# Minibinder substitutions against NEQ009

A phenylalanine near the C-terminus of the target, NEQ009, sits in a strand that pairs with the first strand of a 90-residue minibinder. All structures and binding effects here come from computation, with nothing measured.

Target sequence: MKEIEQVIEEFNRLHKANCKLLEIKDDTIIVLFSGHICFTCGTYDYFEDLAVLLSEKLNKQYGVEKYEQLNGDYIVYYKPKEKIKQTKRDIKVIFFQI

Starting binder: GKLDEARLERALRELVEAEEDSVLILVVNAPSLRLAREAERLVARKLRRLAREENGRRRGRRRVRYILRIRRYRYRGLVRIAFRIDMTLQ

Structure prediction before any mutation:
Amino acid sequence: MKEIEQVIEEFNRLHKANCKLLEIKDDTIIVLFSGHICFTCGTYDYFEDLAVLLSEKLNKQYGVEKYEQLNGDYIVYYKPKEKIKQTKRDIKVIFFQI
Amino acid sequence: GKLDEARLERALRELVEAEEDSVLILVVNAPSLRLAREAERLVARKLRRLAREENGRRRGRRRVRYILRIRRYRYRGLVRIAFRIDMTLQ
């Protein structure tokens, strides 16, 4: 829990965001997204950016299982990629270091 | 530090050769803005070349289209570039 909160705090600093951890349920990390990042063409990209940071911190591939829009905010559900069965498209993430 | 171009090319080929709509995210950590910008140009050039080559091989089949979005920000003393490549078959 503390590590996940630290990642979200880092994400908020990087993107001037106001995301909050709502719950960790089993393998699912549930995050509230709010503020300016919810009102841009790139809102979905922010969801994936957090998935990348979570994956790095937890040393395990996480992806966006689903999200729900709520009064201009979003509730985003992150799961280990091997447990996401309902996605209609495959999203692959690869890291490079120069 | 250098970008592993063989690994990059393999990942991009896998994307453009896919038989269904796919998304690839590349996360590159660079020690400087100059190297980050070089990586951006390299990825864009390789992606365009590989997509063009694949479309040349797809005579009469659905063609590859893509949208490349690039985001860059400071990350733990490095410059991080996040490439998002949405590939679709038309």

That phenylalanine, target Phe96, meets binder Leu3, Arg7, Leu8 and Val28. The binder's second and third strands face a helical surface bearing target Asp45, Glu48, Asp49 and Glu56. Substitutions are always in the binder, and each variant is built on and compared with the running best.

## L26I/A82K

This variant is predicted to bind much more tightly and becomes the running best. In the third strand, Ala82 only grazes target Asp49, whereas lysine forms salt bridges with Glu48 and Asp49 and hydrogen-bonds to the Asp45 backbone. In the first, Ile26 fits more closely than leucine against target Ile94 and Phe96. Charge pairing and packing may both contribute.

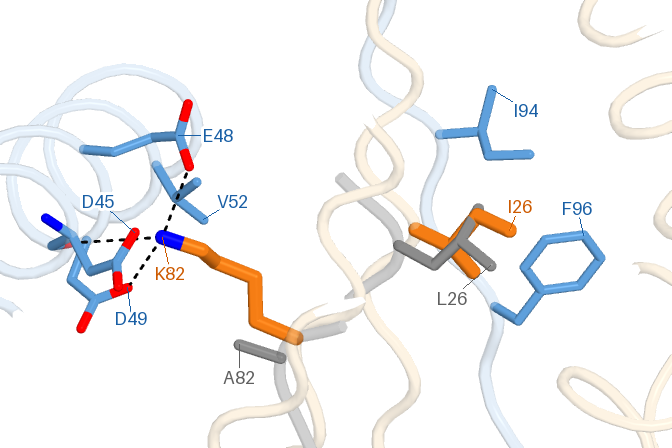
A82K and L26I near target Asp45, Glu48, Asp49, Ile94 and Phe96, with old side chains gray, new ones orange and target residues blue. These views use one predicted model apiece and draw its polar contacts as dashes; the discussion ignores those that don't recur across predictions.

## R65S/K82R

The result is a predicted loss. Arg82 pairs with target Asp45, Glu48 and Asp49 but lacks lysine's backbone hydrogen bond and packing against Glu48. Position 65 makes no lasting contact either way, so fit at 82 may matter as well as charge.

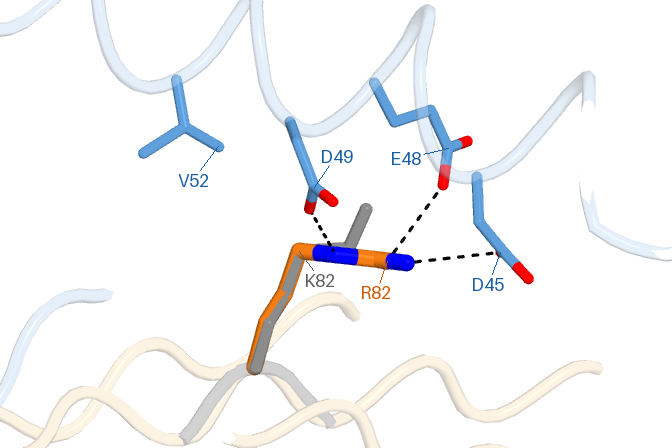
K82R with target Asp45, Glu48, Asp49 and Val52.

## D21F/S22T/R80Q

Predicted affinity is much lower. Loop residue 21 moves from target Arg89 to Asp90 and Lys92, and Thr22 adds backbone pairing with Asp90. Gln80 gives up the third strand's salt bridge to target Glu56, a plausible cost that is not tested alone.

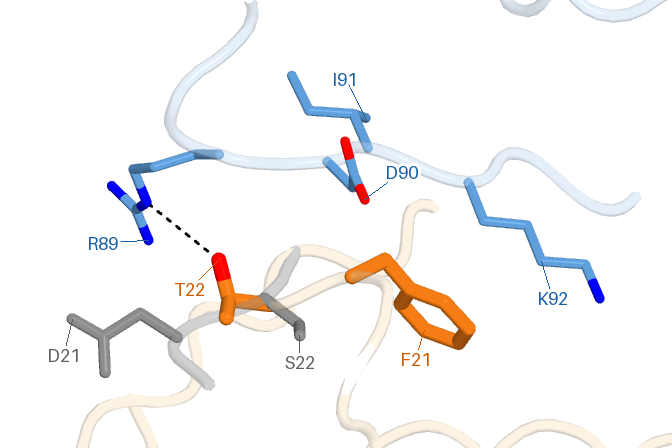
D21F and S22T near target Arg89, Asp90 and Lys92, with the old binder overlaid on the new pose.

## R7V/N29Q

These substitutions are predicted to impair binding. In the first helix, Val7 still touches target Phe96 but cannot make arginine's hydrogen bond to the Phe95 backbone. Gln29 preserves strand pairing yet loses one hydrogen bond to target Gln97, perhaps because it is longer than asparagine.

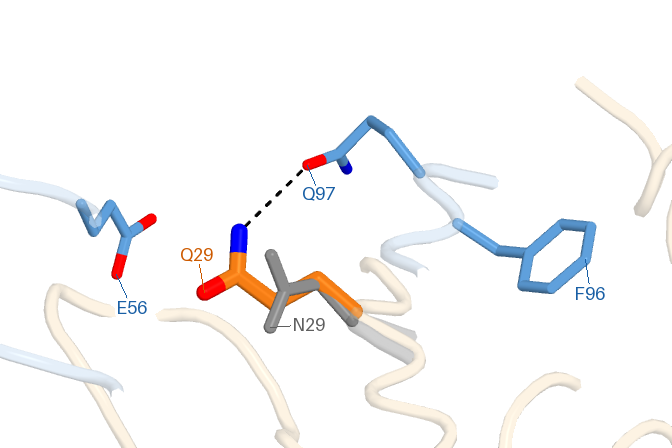
N29Q with target Glu56, Phe96 and Gln97.

## L24M/V27F

This pair is predicted to bind more weakly. Phe27 adds contact with target Val52 and Val93, while Met24 loses touch with Lys92. Neighboring binder residues 23, 25 and 26 also shed contacts, suggesting that the ring unsettles the paired strands.

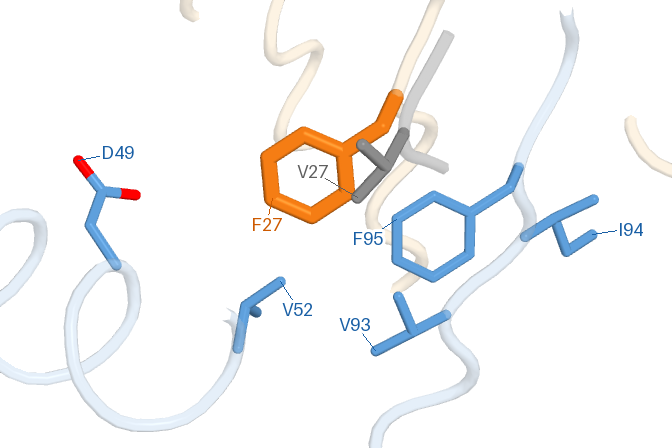
V27F with target Val52, Val93 and Phe95.

## R76L/K82E

A large predicted loss follows. Leu76 removes a loop's salt bridge to target Glu10, and Glu82 replaces lysine's salt bridges with a negative charge beside target Asp49. Both changes probably suit this acidic surface poorly.

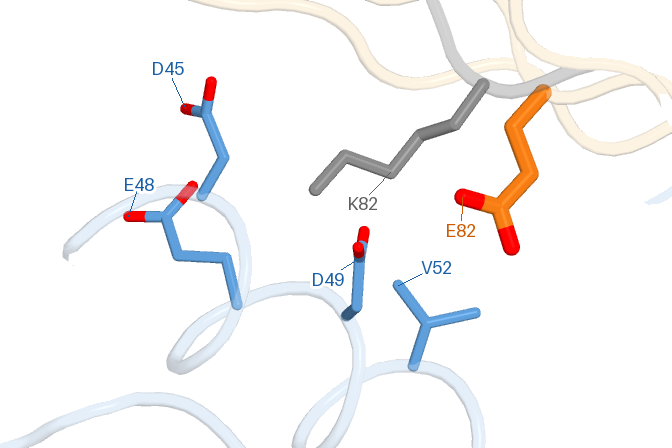
K82E with target Asp45, Glu48 and Asp49.

## K82E/R84M

The combination is predicted to diminish binding. Glu82 again faces target Asp49, and Met84 trades a salt bridge with Glu48 for contact with Asp45. Repulsion at 82 is a likely cost shared with the previous variant.

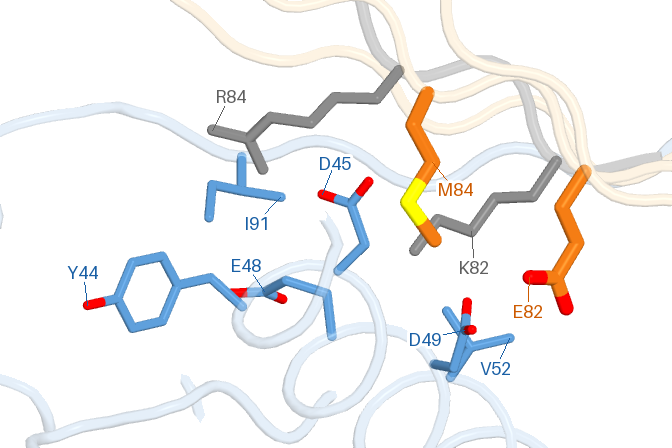
R84M and K82E with target Asp45, Glu48, Asp49 and Ile91.

## V27I/D86R

Predicted affinity is lower. Ile27 reaches target Val52, but binder Val23 and Ile26 lose contacts, as they do alongside Phe27. In the third strand, Arg86 abolishes aspartate's salt bridge to target Arg89. Either change could be responsible.

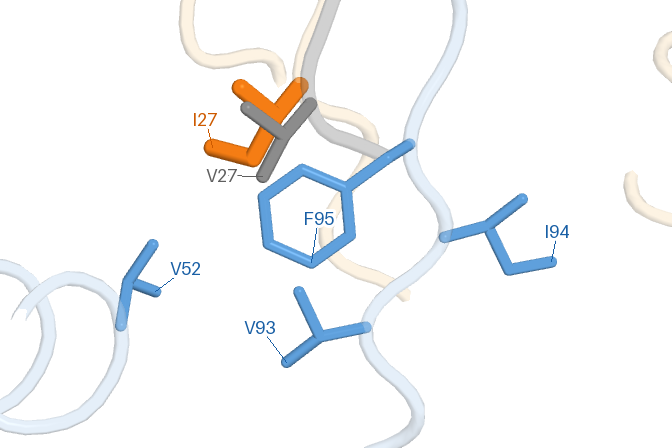
V27I with target Val52, Val93, Ile94 and Phe95.

## R7M/V23I/Y73R

This variant is predicted to bind more weakly. Met7 drops the hydrogen bond to the target Phe95 backbone, Ile23 adds contact with Arg89, and second-strand Arg73 rests against His15 as tyrosine does. These modest changes offer no clear explanation.

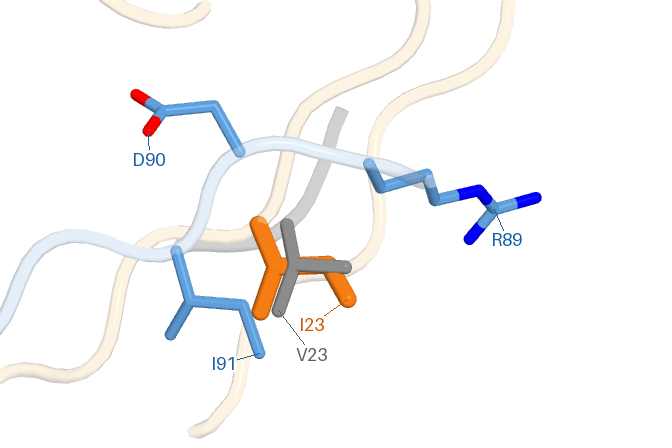
V23I with target Arg89, Asp90 and Ile91.

## R7K/V28S

Predicted binding is essentially unchanged, and the running best stays. Lys7 has no persistent target contact. Ser28 leaves target Ile98 but stays against Phe96 and hydrogen-bonds to its backbone, which may offset the losses.

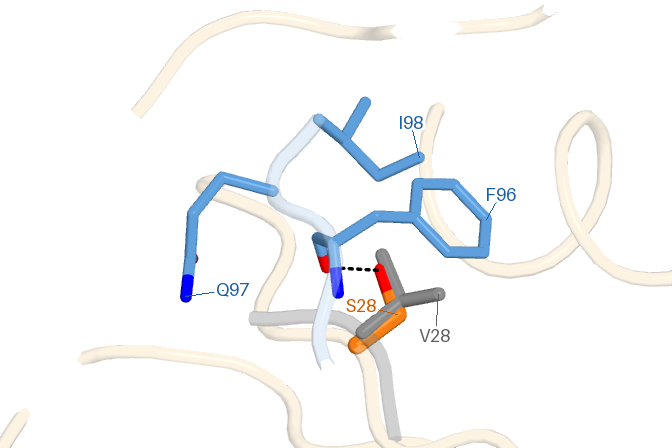
V28S with target Phe96, Gln97 and Ile98.

## I25K/V27S/R84E

The outcome is a predicted loss. Lys25 forms a salt bridge with target Glu48 and Ser27 hydrogen-bonds to Asp49, while Glu84 loses arginine's hold on Glu48. Polar groups may be costly amid target Ile91, Val93 and Phe95, as may an added acid near Glu48.

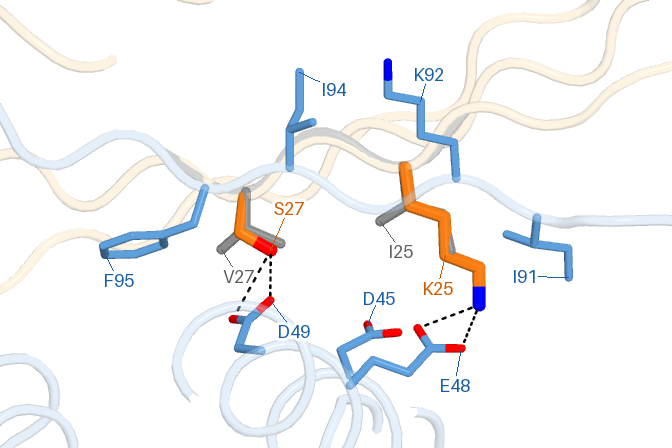
I25K and V27S near target Glu48, Asp49, Ile91 and Phe95, with the old binder overlaid on the new pose.

## E14S/N29Q/K82Y

This set is predicted to impair binding severely. In the first helix, Ser14 gives up the salt bridge to target Lys92, and Gln29 again loses one hydrogen bond to Gln97. Tyr82 touches target Leu14 and hydrogen-bonds to Asp49, but carries no charge. The binder shifts, plausibly because charge pairs vanish in separate regions.

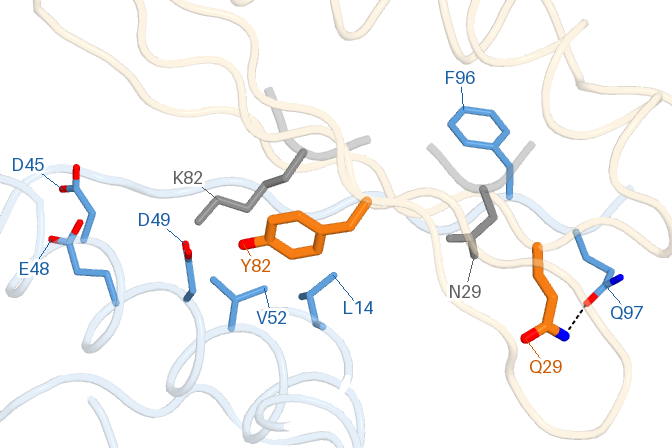
N29Q and K82Y with target Leu14, Asp49, Phe96 and Gln97.

## N29H/D86E

Binding is predicted to weaken. Glu86 retains the salt bridge to target Arg89. His29 keeps the strand paired but forfeits asparagine's hydrogen bonds to Gln97, making it the likelier cause.

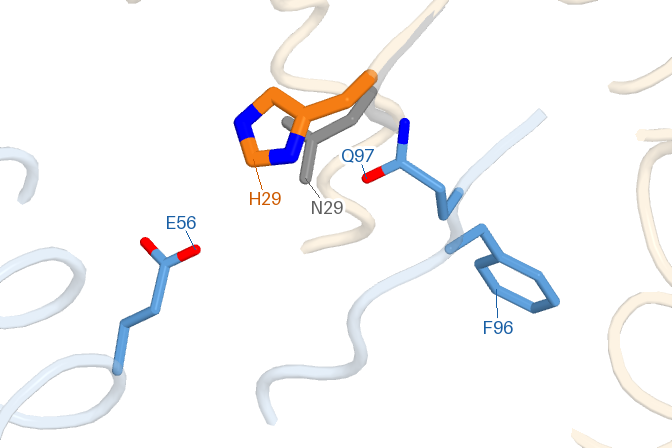
N29H with target Glu56, Phe96 and Gln97.

## R7M/R80K

Predicted affinity is about level, so neither substitution is kept. Lys80 maintains the salt bridge to target Glu56 and adds contact with Leu53. Met7 touches Phe96 without bonding to the Phe95 backbone, suggesting that this bond is dispensable.

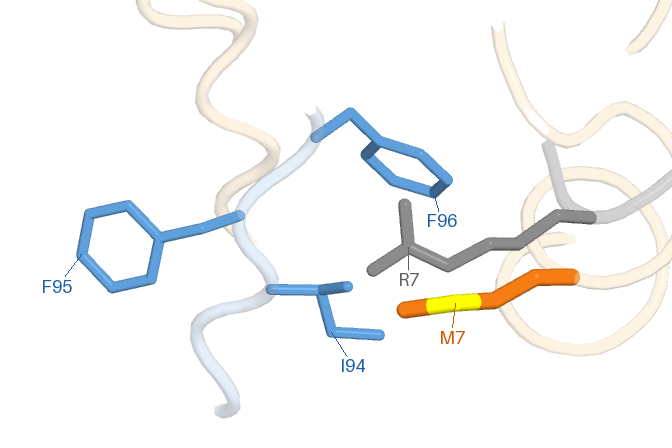
R7M with target Ile94, Phe95 and Phe96.

## L8I/R69H/L78N

These changes are predicted to diminish binding. Ile8 still meets target Phe96, and position 78 only brushes Gln97 before and after. The clearest difference is in the second strand, where the shorter, largely neutral His69 loses the salt bridge to target Asp45.

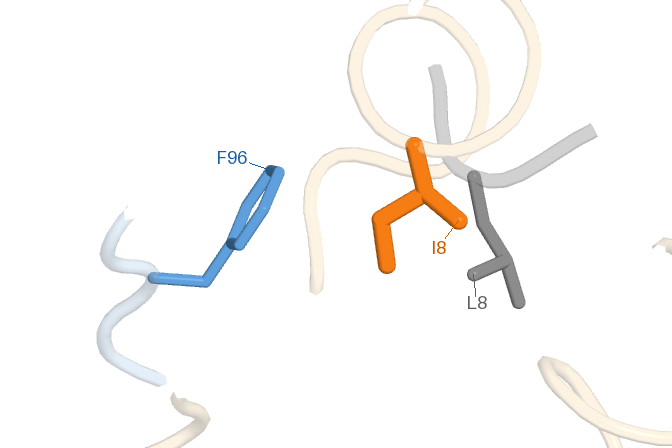
L8I with target Phe96.

## L35A/I67L/R84H

This variant is predicted to improve binding and becomes the running best. His84 replaces the salt bridge to target Glu48 with a hydrogen bond, stays packed against it, and removes a positive charge near target Arg89. That relief may help, although Met84 and Glu84 also provide it in variants predicted to bind more weakly. Position 35 only skims target Ile98 and 67 makes no stable contact, but indirect effects from either remain possible.

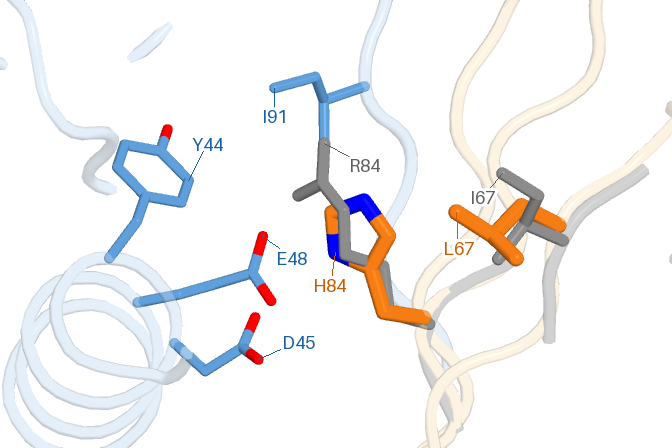
R84H and I67L, shown with target Tyr44, Asp45, Glu48 and Ile91.

## A39L/R69N

Predicted affinity is far lower. In the second helix, Leu39 has no more contact with target Ile98 than alanine does. Asn69, like His69, loses the salt bridge to Asp45, and binder Ile25 and Ile26 lose some packing. The missing charge probably contributes, though the bulkier Leu39 could also disturb the fold.

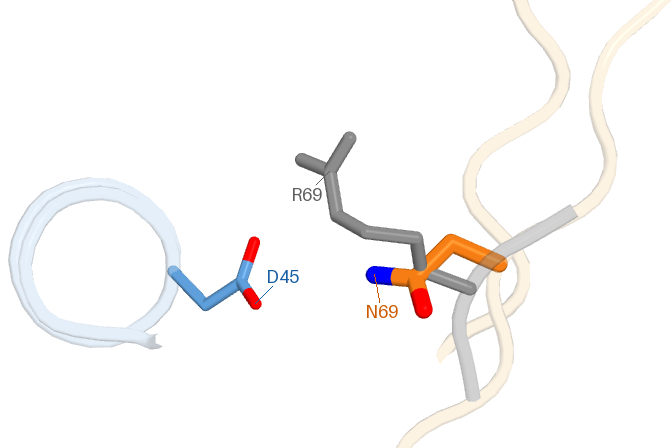
R69N with target Asp45.

## What the target wants from a binder

The best design overall carries L26I/L35A/I67L/A82K/R84H and is predicted to bind much more tightly than the start, with a confidently modelled interface.

Final binder: GKLDEARLERALRELVEAEEDSVLIIVVNAPSLRAAREAERLVARKLRRLAREENGRRRGRRRVRYLLRIRRYRYRGLVRIKFHIDMTLQ

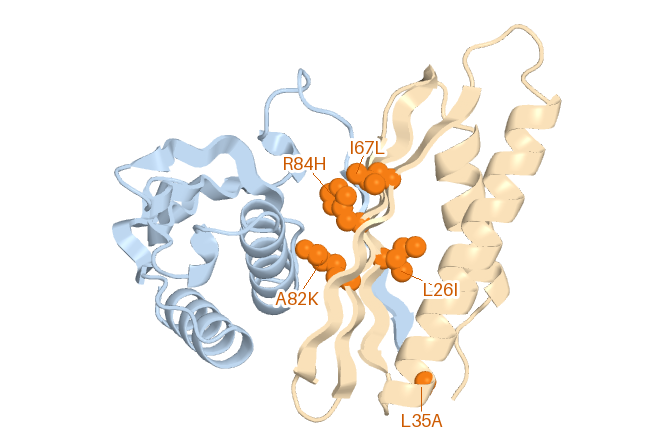
The final complex, with the target pale blue, the binder pale orange and side chains that differ from the start as orange spheres.

The predictions favor a binder strand at positions 23–29 paired with target Asp90–Ile98. It carries hydrophobic side chains, including Ile25, Ile26 and a compact Val27, and ends with Asn29 hydrogen-bonded to target Gln97. Variants with larger or polar residues at 27, or replacements at 29, fare worse. Positions 7 and 28 appear more tolerant.

Across the acidic helical surface, the predictions favor positive charges on the binder: Lys82 at target Glu48 and Asp49, Arg69 at Asp45, Arg76 at Glu10, and arginine or lysine at 80 for Glu56. Binder Arg71 also pairs with Asp49 but is never varied. Histidine appears to suit position 84, between target Glu48 and Arg89, while binder Glu14 and Asp86 complement target Lys92 and Arg89.

The main things to avoid are acids at 82 or 84 and the removal of these charge pairs. Because every variant combines substitutions, these preferences for individual positions remain inferences.